# Refining a minibinder against acyl carrier protein

How can a small helical protein grip a surface where hydrophobic side chains lie among carboxylates? This site on bacterial acyl carrier protein posed that problem: covering its isoleucine, leucine and methionine meant approaching glutamates and aspartates, which are costly to separate from water. All structures and binding effects here are model predictions, and experiments might show something different.

Target sequence: MTEYLEKIRNLISDKCGIDKSEITPNSFFEDDLNIGEIELLEILEDLEETFKVDLMAEKENIESVSDLLTVLADKLE

Starting binder: SPSPELEAAIEEFDRLLGRHPEVRDAGDLFIELLREGDSSEDAQATVRAFFEALRRRFEDAGDPEAVAAVEAAYEAWLASQ

The two are predicted to dock like this:
């Protein structure tokens, strides 16, 4: 789970201009990071391309960084 | 490769997307996905997700032509599946 956190922090920081220190597993995309629906879709598409996994069907279950880590870890086992 | 119908719908959507610069990148990704022709479940989920988000943004912006264009592109893509 935590092994992907740094990659996710780098991606979000690069795409959205958010300081990496503000991105924690407990961060909610919309309420804490101001990441909207379209930005989240772009993040998910990038991760699918990077890791060769299917994430988009799970988007309704991804509200926080920890949700994303859990889904990603499950797909990569 | 996209059907003539899908390509025409993509071209019209691309033209109207120019009115909405803040979603230009997402619109470009949507077009790329439509042109790939991938019919997998993940591709269908991804195309649908971008379609719904873009349609909602155009509705909120009050641009019914852009709404119609993204709907036409999505419907043409579904028909090509």
């Amino acid at each position: 789970m935590t092994e992907y956190l740094e990659k996710i922090r780098n991606l979000i920081s690069d795409k959205c201009g958010i300081d990496k220190s503000e991105i924690t597993p407990n961060s909610f995309f919309e309420d804490d990071l101001n990441i909207g629906e379209i930005e989240l879709l772009e993040i998910l598409e990038d991760l699918e391309e990077t890791f060769k996994v299917d994430l988009m069907a799970e988007k309704e279950n991804i509200e926080s960084v920890s949700d994303l880590l859990t889904v990603l870890a499950d797909k990569l086992e | 490769s996209p059907s003539p119908e899908l390509e025409a719908a993509i071209e019209e959507f691309d033209r109207l997307l120019g009115r909405h610069p803040e979603v230009r990148d997402a619109g470009d990704l949507f077009i790329e996905l439509l042109r790939e022709g991938d019919s997998s479940e993940d591709a269908q989920a991804t195309v649908r997700a971008f379609f719904e988000a873009l349609r909602r943004r155009f509705e909120d912006a009050g641009d019914p032509e852009a709404v119609a264009a993204v709907e036409a592109a999505y419907e043409a893509w579904l028909a090509s599946q």

Each candidate was made from, and compared with, the parent sequence, meaning the best design at that point.

## 1. D25S

The first candidate carried D25S in the binder's helix 2, where the aspartate only grazed target E42. The replacement was predicted to be harmless but no improvement, so the parent sequence stayed. S25 formed a hydrogen bond to target E42. Such a bond may gain little at the rim of an interface, where water can satisfy both partners.

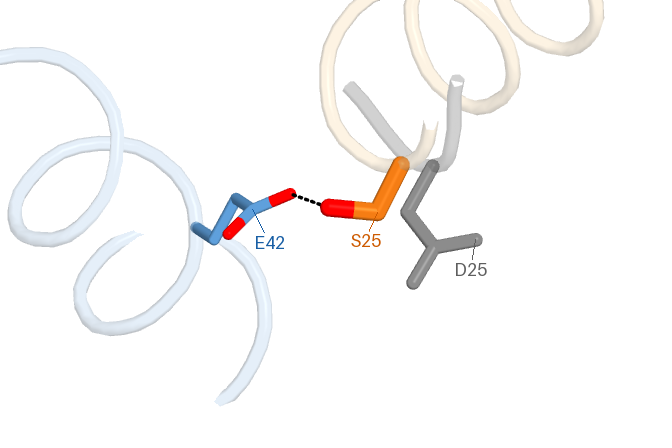
Binder D25S beside target E42, with the old side chain gray, the new one orange and target residues blue. Throughout, dashed lines are the polar contacts of just the one model drawn; the text goes by what most predictions agree on, which may be fewer bonds.

## 2. D42R

D42R reversed a charge in helix 3. Binder D42 had rested against target D54, close to the negative charges of both that residue and target E48.

The calculation disfavored this candidate, and it was dropped. R42 made salt bridges to target E45 and E48 and lay against E48 and D54, so the contacts alone did not explain the result. Confining a long, flexible side chain here may have cost more than the charge pairs returned.

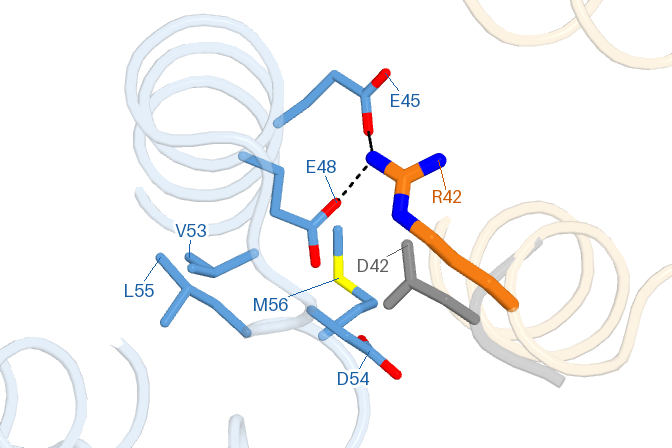
Binder D42R among target residues including E45, E48 and D54.

## 3. R56Y

In helix 3, R56Y put tyrosine in place of an arginine that formed a salt bridge with target E37. This was expected to reduce affinity greatly, and the arginine was kept. No reliable bound arrangement emerged, leaving the tyrosine's contacts unknown. Since a neutral ring cannot reproduce a charge pair, the bridge may have been an important anchor.

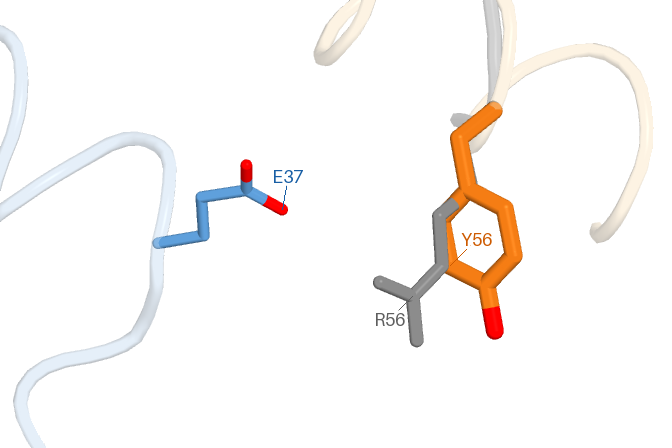
Binder R56Y with target E37.

## 4. R57K

R57K exchanged one positive side chain for another in helix 3, where R57 leaned on target I38. The candidate was predicted to bind more weakly and was set aside. K57 found no lasting contact with the target. Arginine's flat guanidinium group probably offered a packing surface that lysine lacked, so preserving charge was not enough.

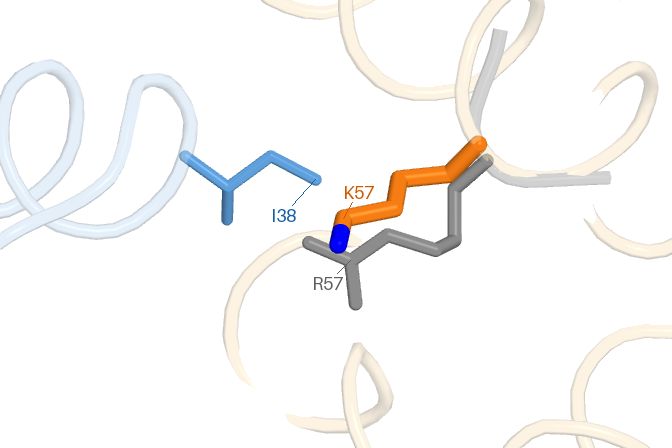
Binder R57K with target I38.

## 5. R24Q and D42R

This candidate combined R24Q in helix 2 with D42R in helix 3. Binder R24 had no persistent target contact, while D42 sat by target E48 and D54.

The pair was predicted to be very harmful, and neither replacement was retained. The binder could not be placed on the target with confidence. D42R alone had cost less, which suggested that R24Q added to the damage, although the contacts did not show how.

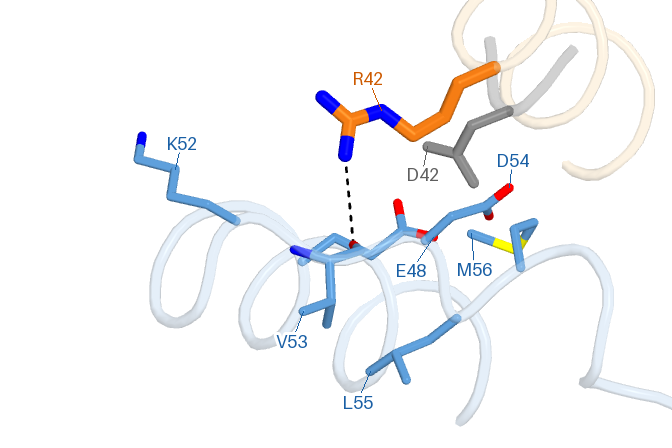
Binder D42R with target residues including E48, D54 and M56.

## 6. L33R

L33R introduced a positive charge in helix 2, where the leucine had just brushed target E45. The replacement was expected to enhance affinity greatly, and this candidate became the parent sequence.

R33 formed a salt bridge with target E45. Elsewhere, binder D42 gained a hydrogen bond to the backbone of target M56, binder A45 took over from A49 in contacting that methionine, and binder F50 lost contact with target E42. Arginine probably supplied the reach and charge to engage a carboxylate for which leucine was a poor partner.

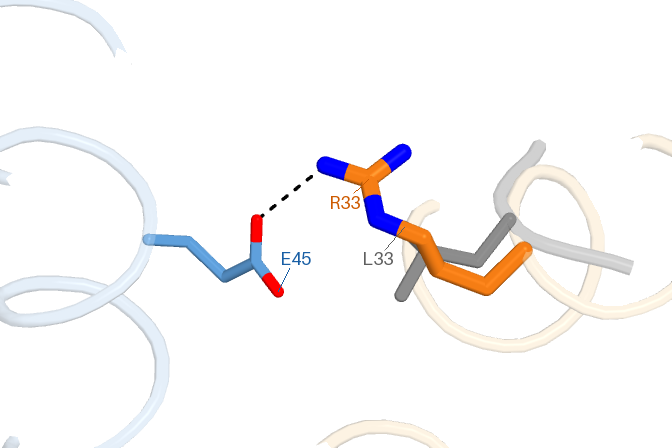
Binder L33R with target E45.

## 7. D42N

D42N swapped a carboxylate for an amide of similar size. Binder D42 lay near the like charges of target E48 and D54, touching the latter and hydrogen bonding to the M56 backbone.

The replacement was predicted to strengthen binding and was carried forward. N42 kept the packing and the backbone bond, and added hydrogen bonds to target E48, D54 and the A57 backbone. The likely benefit was relief of repulsion with little change in shape, aided by the amide's ability to donate hydrogen bonds to carboxylates.

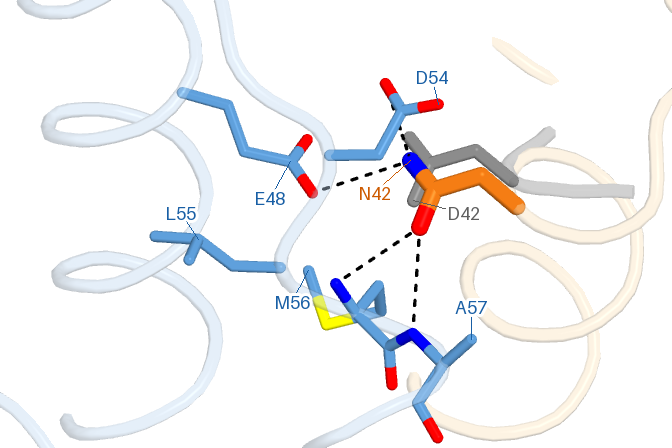
Binder D42N with target E48, D54, L55, M56 and A57.

## 8. D25S

D25S was applied to the parent sequence now containing R33 and N42, in which D25 still made only glancing contact with target E42. Predicted binding was essentially unchanged, and D25 remained. Serine again formed a hydrogen bond to target E42, apparently an even trade for bonds to water.

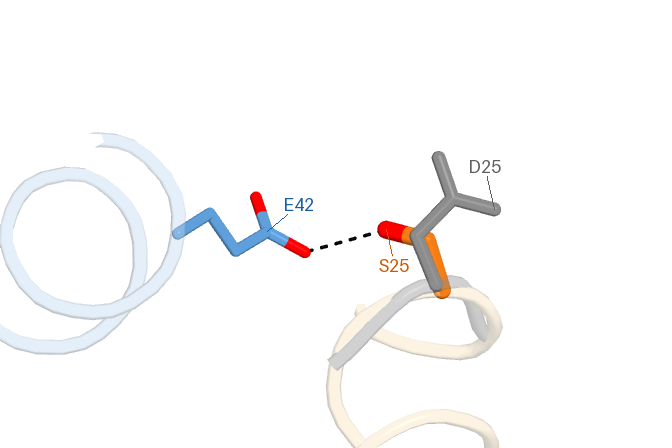
Binder D25S with target E42.

## 9. N42R

N42R replaced the asparagine that hydrogen bonded to target E48, D54 and the backbone of M56 and A57. Weaker binding was predicted, so N42 stayed.

R42 lay against target E48 and D54 and formed a salt bridge with D54, but the backbone bonds disappeared. Binder A45 also lost its contacts with target M56 and A57, although binder R33 gained a bridge to target E49. Arginine had now trailed both aspartate and asparagine, suggesting that a compact polar group fitted this target loop better.

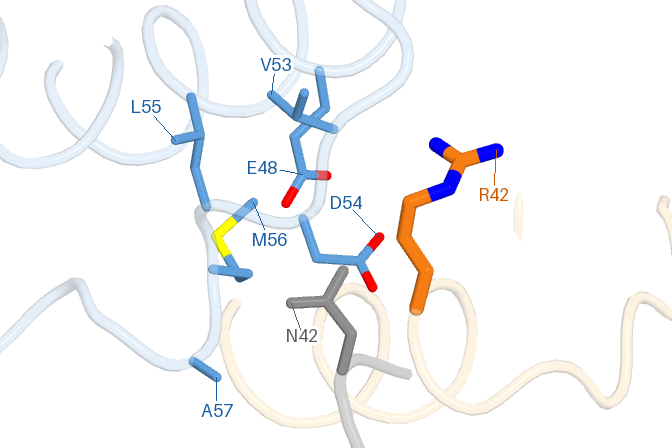
Binder N42R with target residues including E48, D54, M56 and A57.

## 10. L29R and L54F

L29R in helix 2 was paired with L54F in helix 3. Binder L29 had only skimmed target E42 and E45, and binder L54 scarcely reached target I38. The candidate was predicted to bind more tightly, and both replacements entered the parent sequence.

R29 formed salt bridges with target E42, E45 and D46, lay along E42 and hydrogen bonded to its backbone, though it also approached the positive target K15. F54 settled against target I38, while binder N42 lost its bond to the target A57 backbone. Charge pairing and fuller hydrophobic contact were both plausible gains, but their contributions could not be separated.

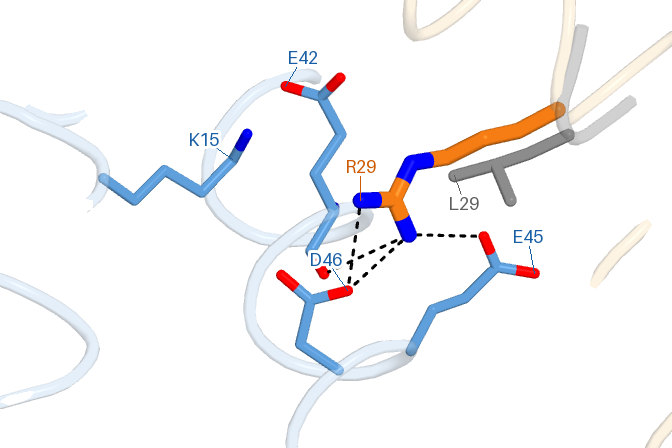
Binder L29R with target K15, E42, E45 and D46.

## 11. R29K

R29K substituted lysine for the arginine that bridged target E42, E45 and D46. It was expected to reduce affinity and was not adopted. K29 kept only the bridge to target D46 and remained near the like charge of target K15. Lysine's single ammonium group probably could not span the acidic cluster as the broad guanidinium had.

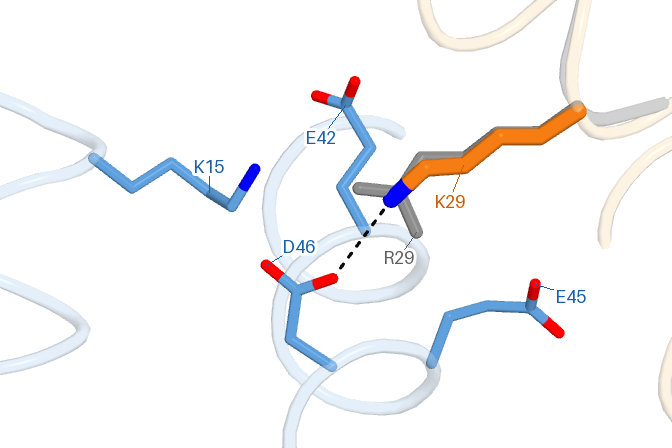
Binder R29K with target K15, E42, E45 and D46.

## 12. D25S

With R29 now a helical turn away, D25S again replaced an aspartate that lightly touched target E42. The calculation neither favored nor disfavored it, leaving the parent sequence unchanged. The serine's hydrogen bond to target E42 reappeared. Its lack of effect in different backgrounds suggested that this bond offered little net gain.

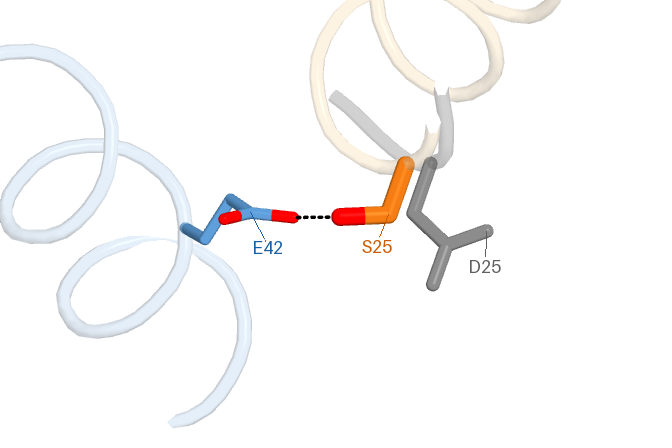
Binder D25S next to target E42.

## 13. F50N

F50N placed a small amide in helix 3, where the phenylalanine ring had rested on target L41 and E45. This replacement was predicted to be harmful and was discarded.

N50 still touched target L41, but no longer E45. In helix 2, binder A26 lost its backbone hydrogen bond to target E42, and binder R29 lost its packing and salt bridge with that glutamate. The ring's bulk may therefore have helped to seat both helices.

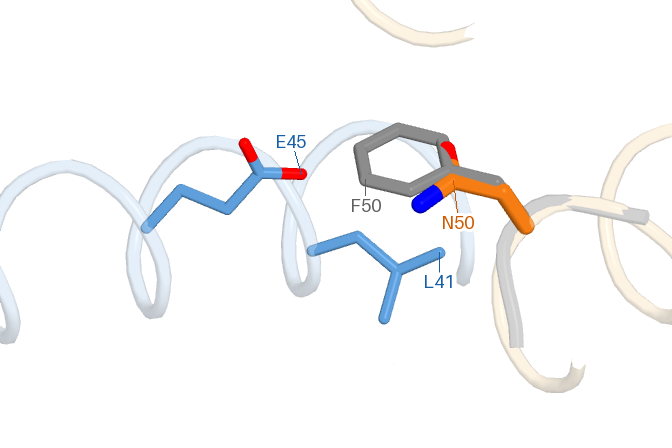
Binder F50N with target L41 and E45.

## 14. A43G

A43G removed a methyl group from a helix 3 position with no regular target contact. Affinity was expected to stay about the same, and A43 was retained. G43 did not engage the target either. Glycine often destabilizes helices, but any such cost seemed too small to show here.

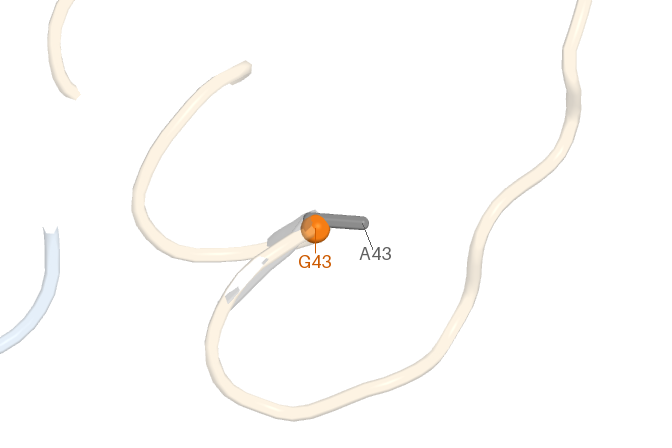
Binder A43G, with no target residue near enough to be drawn.

## 15. A45L

A45L enlarged a helix 3 side chain that sat against target M56 and A57. The replacement was predicted to be harmless, with no advantage to carry forward. L45 touched the same residues, while binder N42 gained contact with target M56 and binder T46 with target E45. There appeared to be room for leucine, but little reward for filling it.

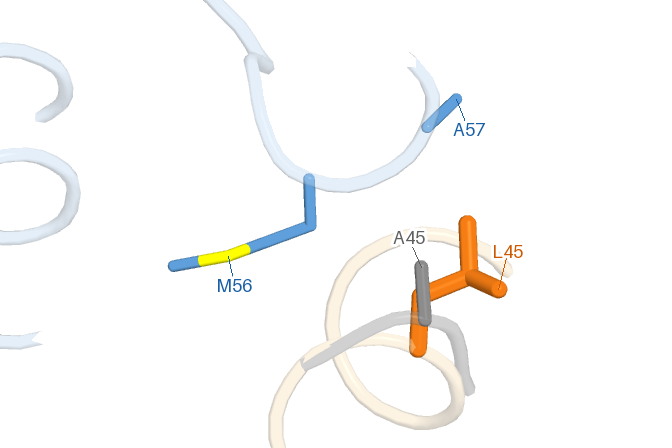
Binder A45L with target M56 and A57.

## 16. F50G

F50G removed the whole side chain that lay across target L41 and E45. The change was predicted to weaken binding, and F50 stayed.

G50 hardly reached target L41. As with asparagine at this position, the bond from the binder A26 backbone to target E42 vanished, along with binder R29's packing and salt bridge there. The shared pattern supported the inference that a large side chain at position 50 held neighboring contacts in place.

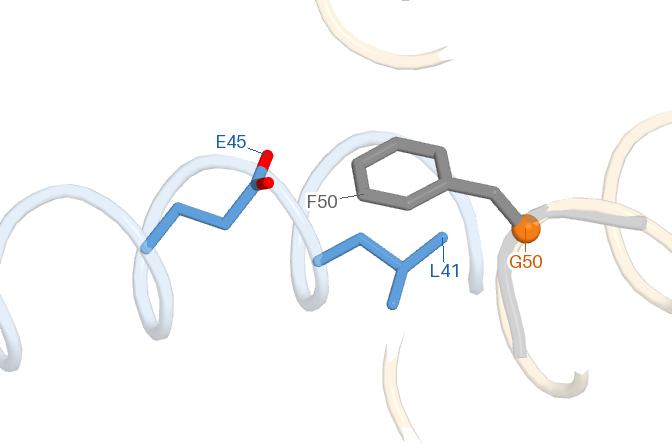
Binder F50G with target L41 and E45.

## 17. N42V

N42V introduced a branched, nonpolar side chain. In this parent sequence, N42 touched target D54 and hydrogen bonded to target E48 and the M56 backbone.

The calculation strongly disfavored the candidate, which was dropped. V42 had no sustained target contact, and binder A26 and R29 lost hydrogen bonds to target E42. Compactness alone was evidently insufficient: the position seemed to need hydrogen bonding, which valine's side chain cannot provide.

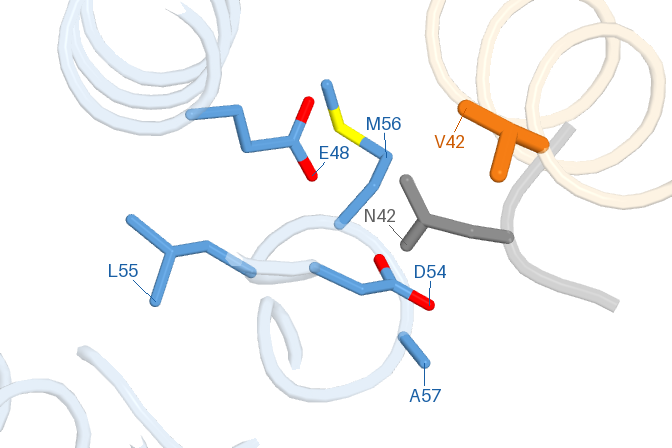
Binder N42V with target E48, D54, L55, M56 and A57.

## 18. R29L and A53I

R29L restored the original leucine in helix 2, while A53I added bulk in helix 3. Binder R29 had bridged target E42, E45 and D46, and binder A53 had rested against target E37. This candidate was predicted to bind far more weakly, and neither replacement was kept.

L29 touched target E45 but could form no salt bridges. I53 contacted target E37, I38 and L41, while binder F54 lost its hold on I38. Lost charge pairing, crowding by isoleucine or both could have been responsible.

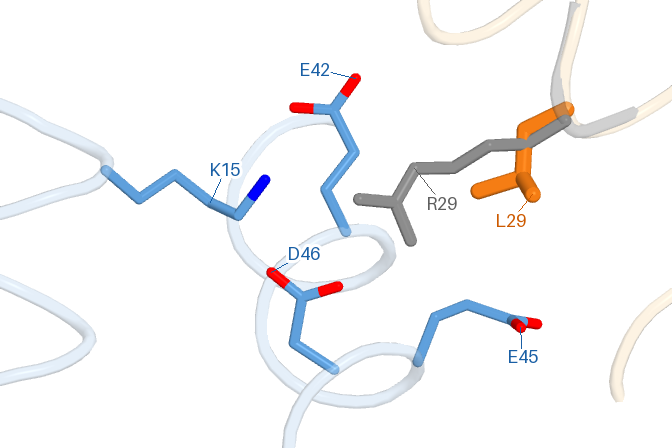
Binder R29L with target K15, E42, E45 and D46.

## The resulting design and what the target wants

The best design was candidate 10, which differed from the start by L29R, L33R, D42N and L54F. It was predicted to bind far more tightly than the starting binder, and its interface was modelled with confidence.

Final binder: SPSPELEAAIEEFDRLLGRHPEVRDAGDRFIERLREGDSSENAQATVRAFFEAFRRRFEDAGDPEAVAAVEAAYEAWLASQ

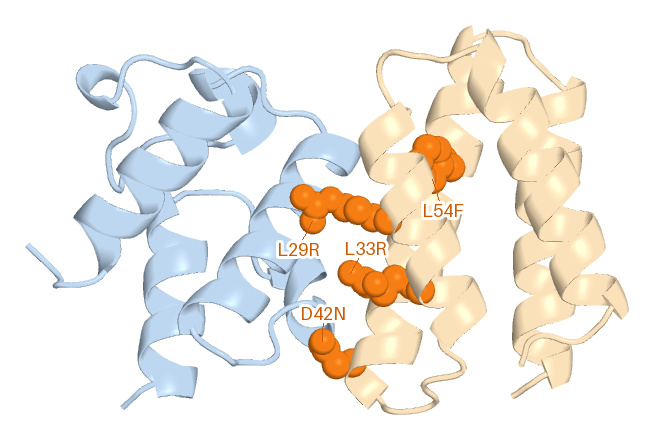
The final complex, with the target pale blue, the binder pale orange and the side chains that differ from the start shown as orange spheres.

The predictions favored arginine where it could reach the acidic side chains of the target's helical surface: binder R33 with target E45, binder R29 with target E42, E45 and D46, and binder R56 with target E37. Binder position 42 also faced acids, but there they favored asparagine, a compact, neutral group able to bond to target E48 and the loop backbone.

For the hydrophobic patch, the calculation preferred the large ring of binder F50 over target L41, and arginine at binder position 57 against target I38. Binder F54 also covered I38, although its separate value was not established. The replacements tried at binder positions 25, 43 and 45 made little difference.

The predictions argued against lysine at binder position 29 or 57, tyrosine at 56, small residues at 50, and a charged side chain or valine at 42. An added salt bridge or hydrogen bond did not by itself make a candidate better. The favored designs matched the size and shape of each side chain to its site, as well as its charge.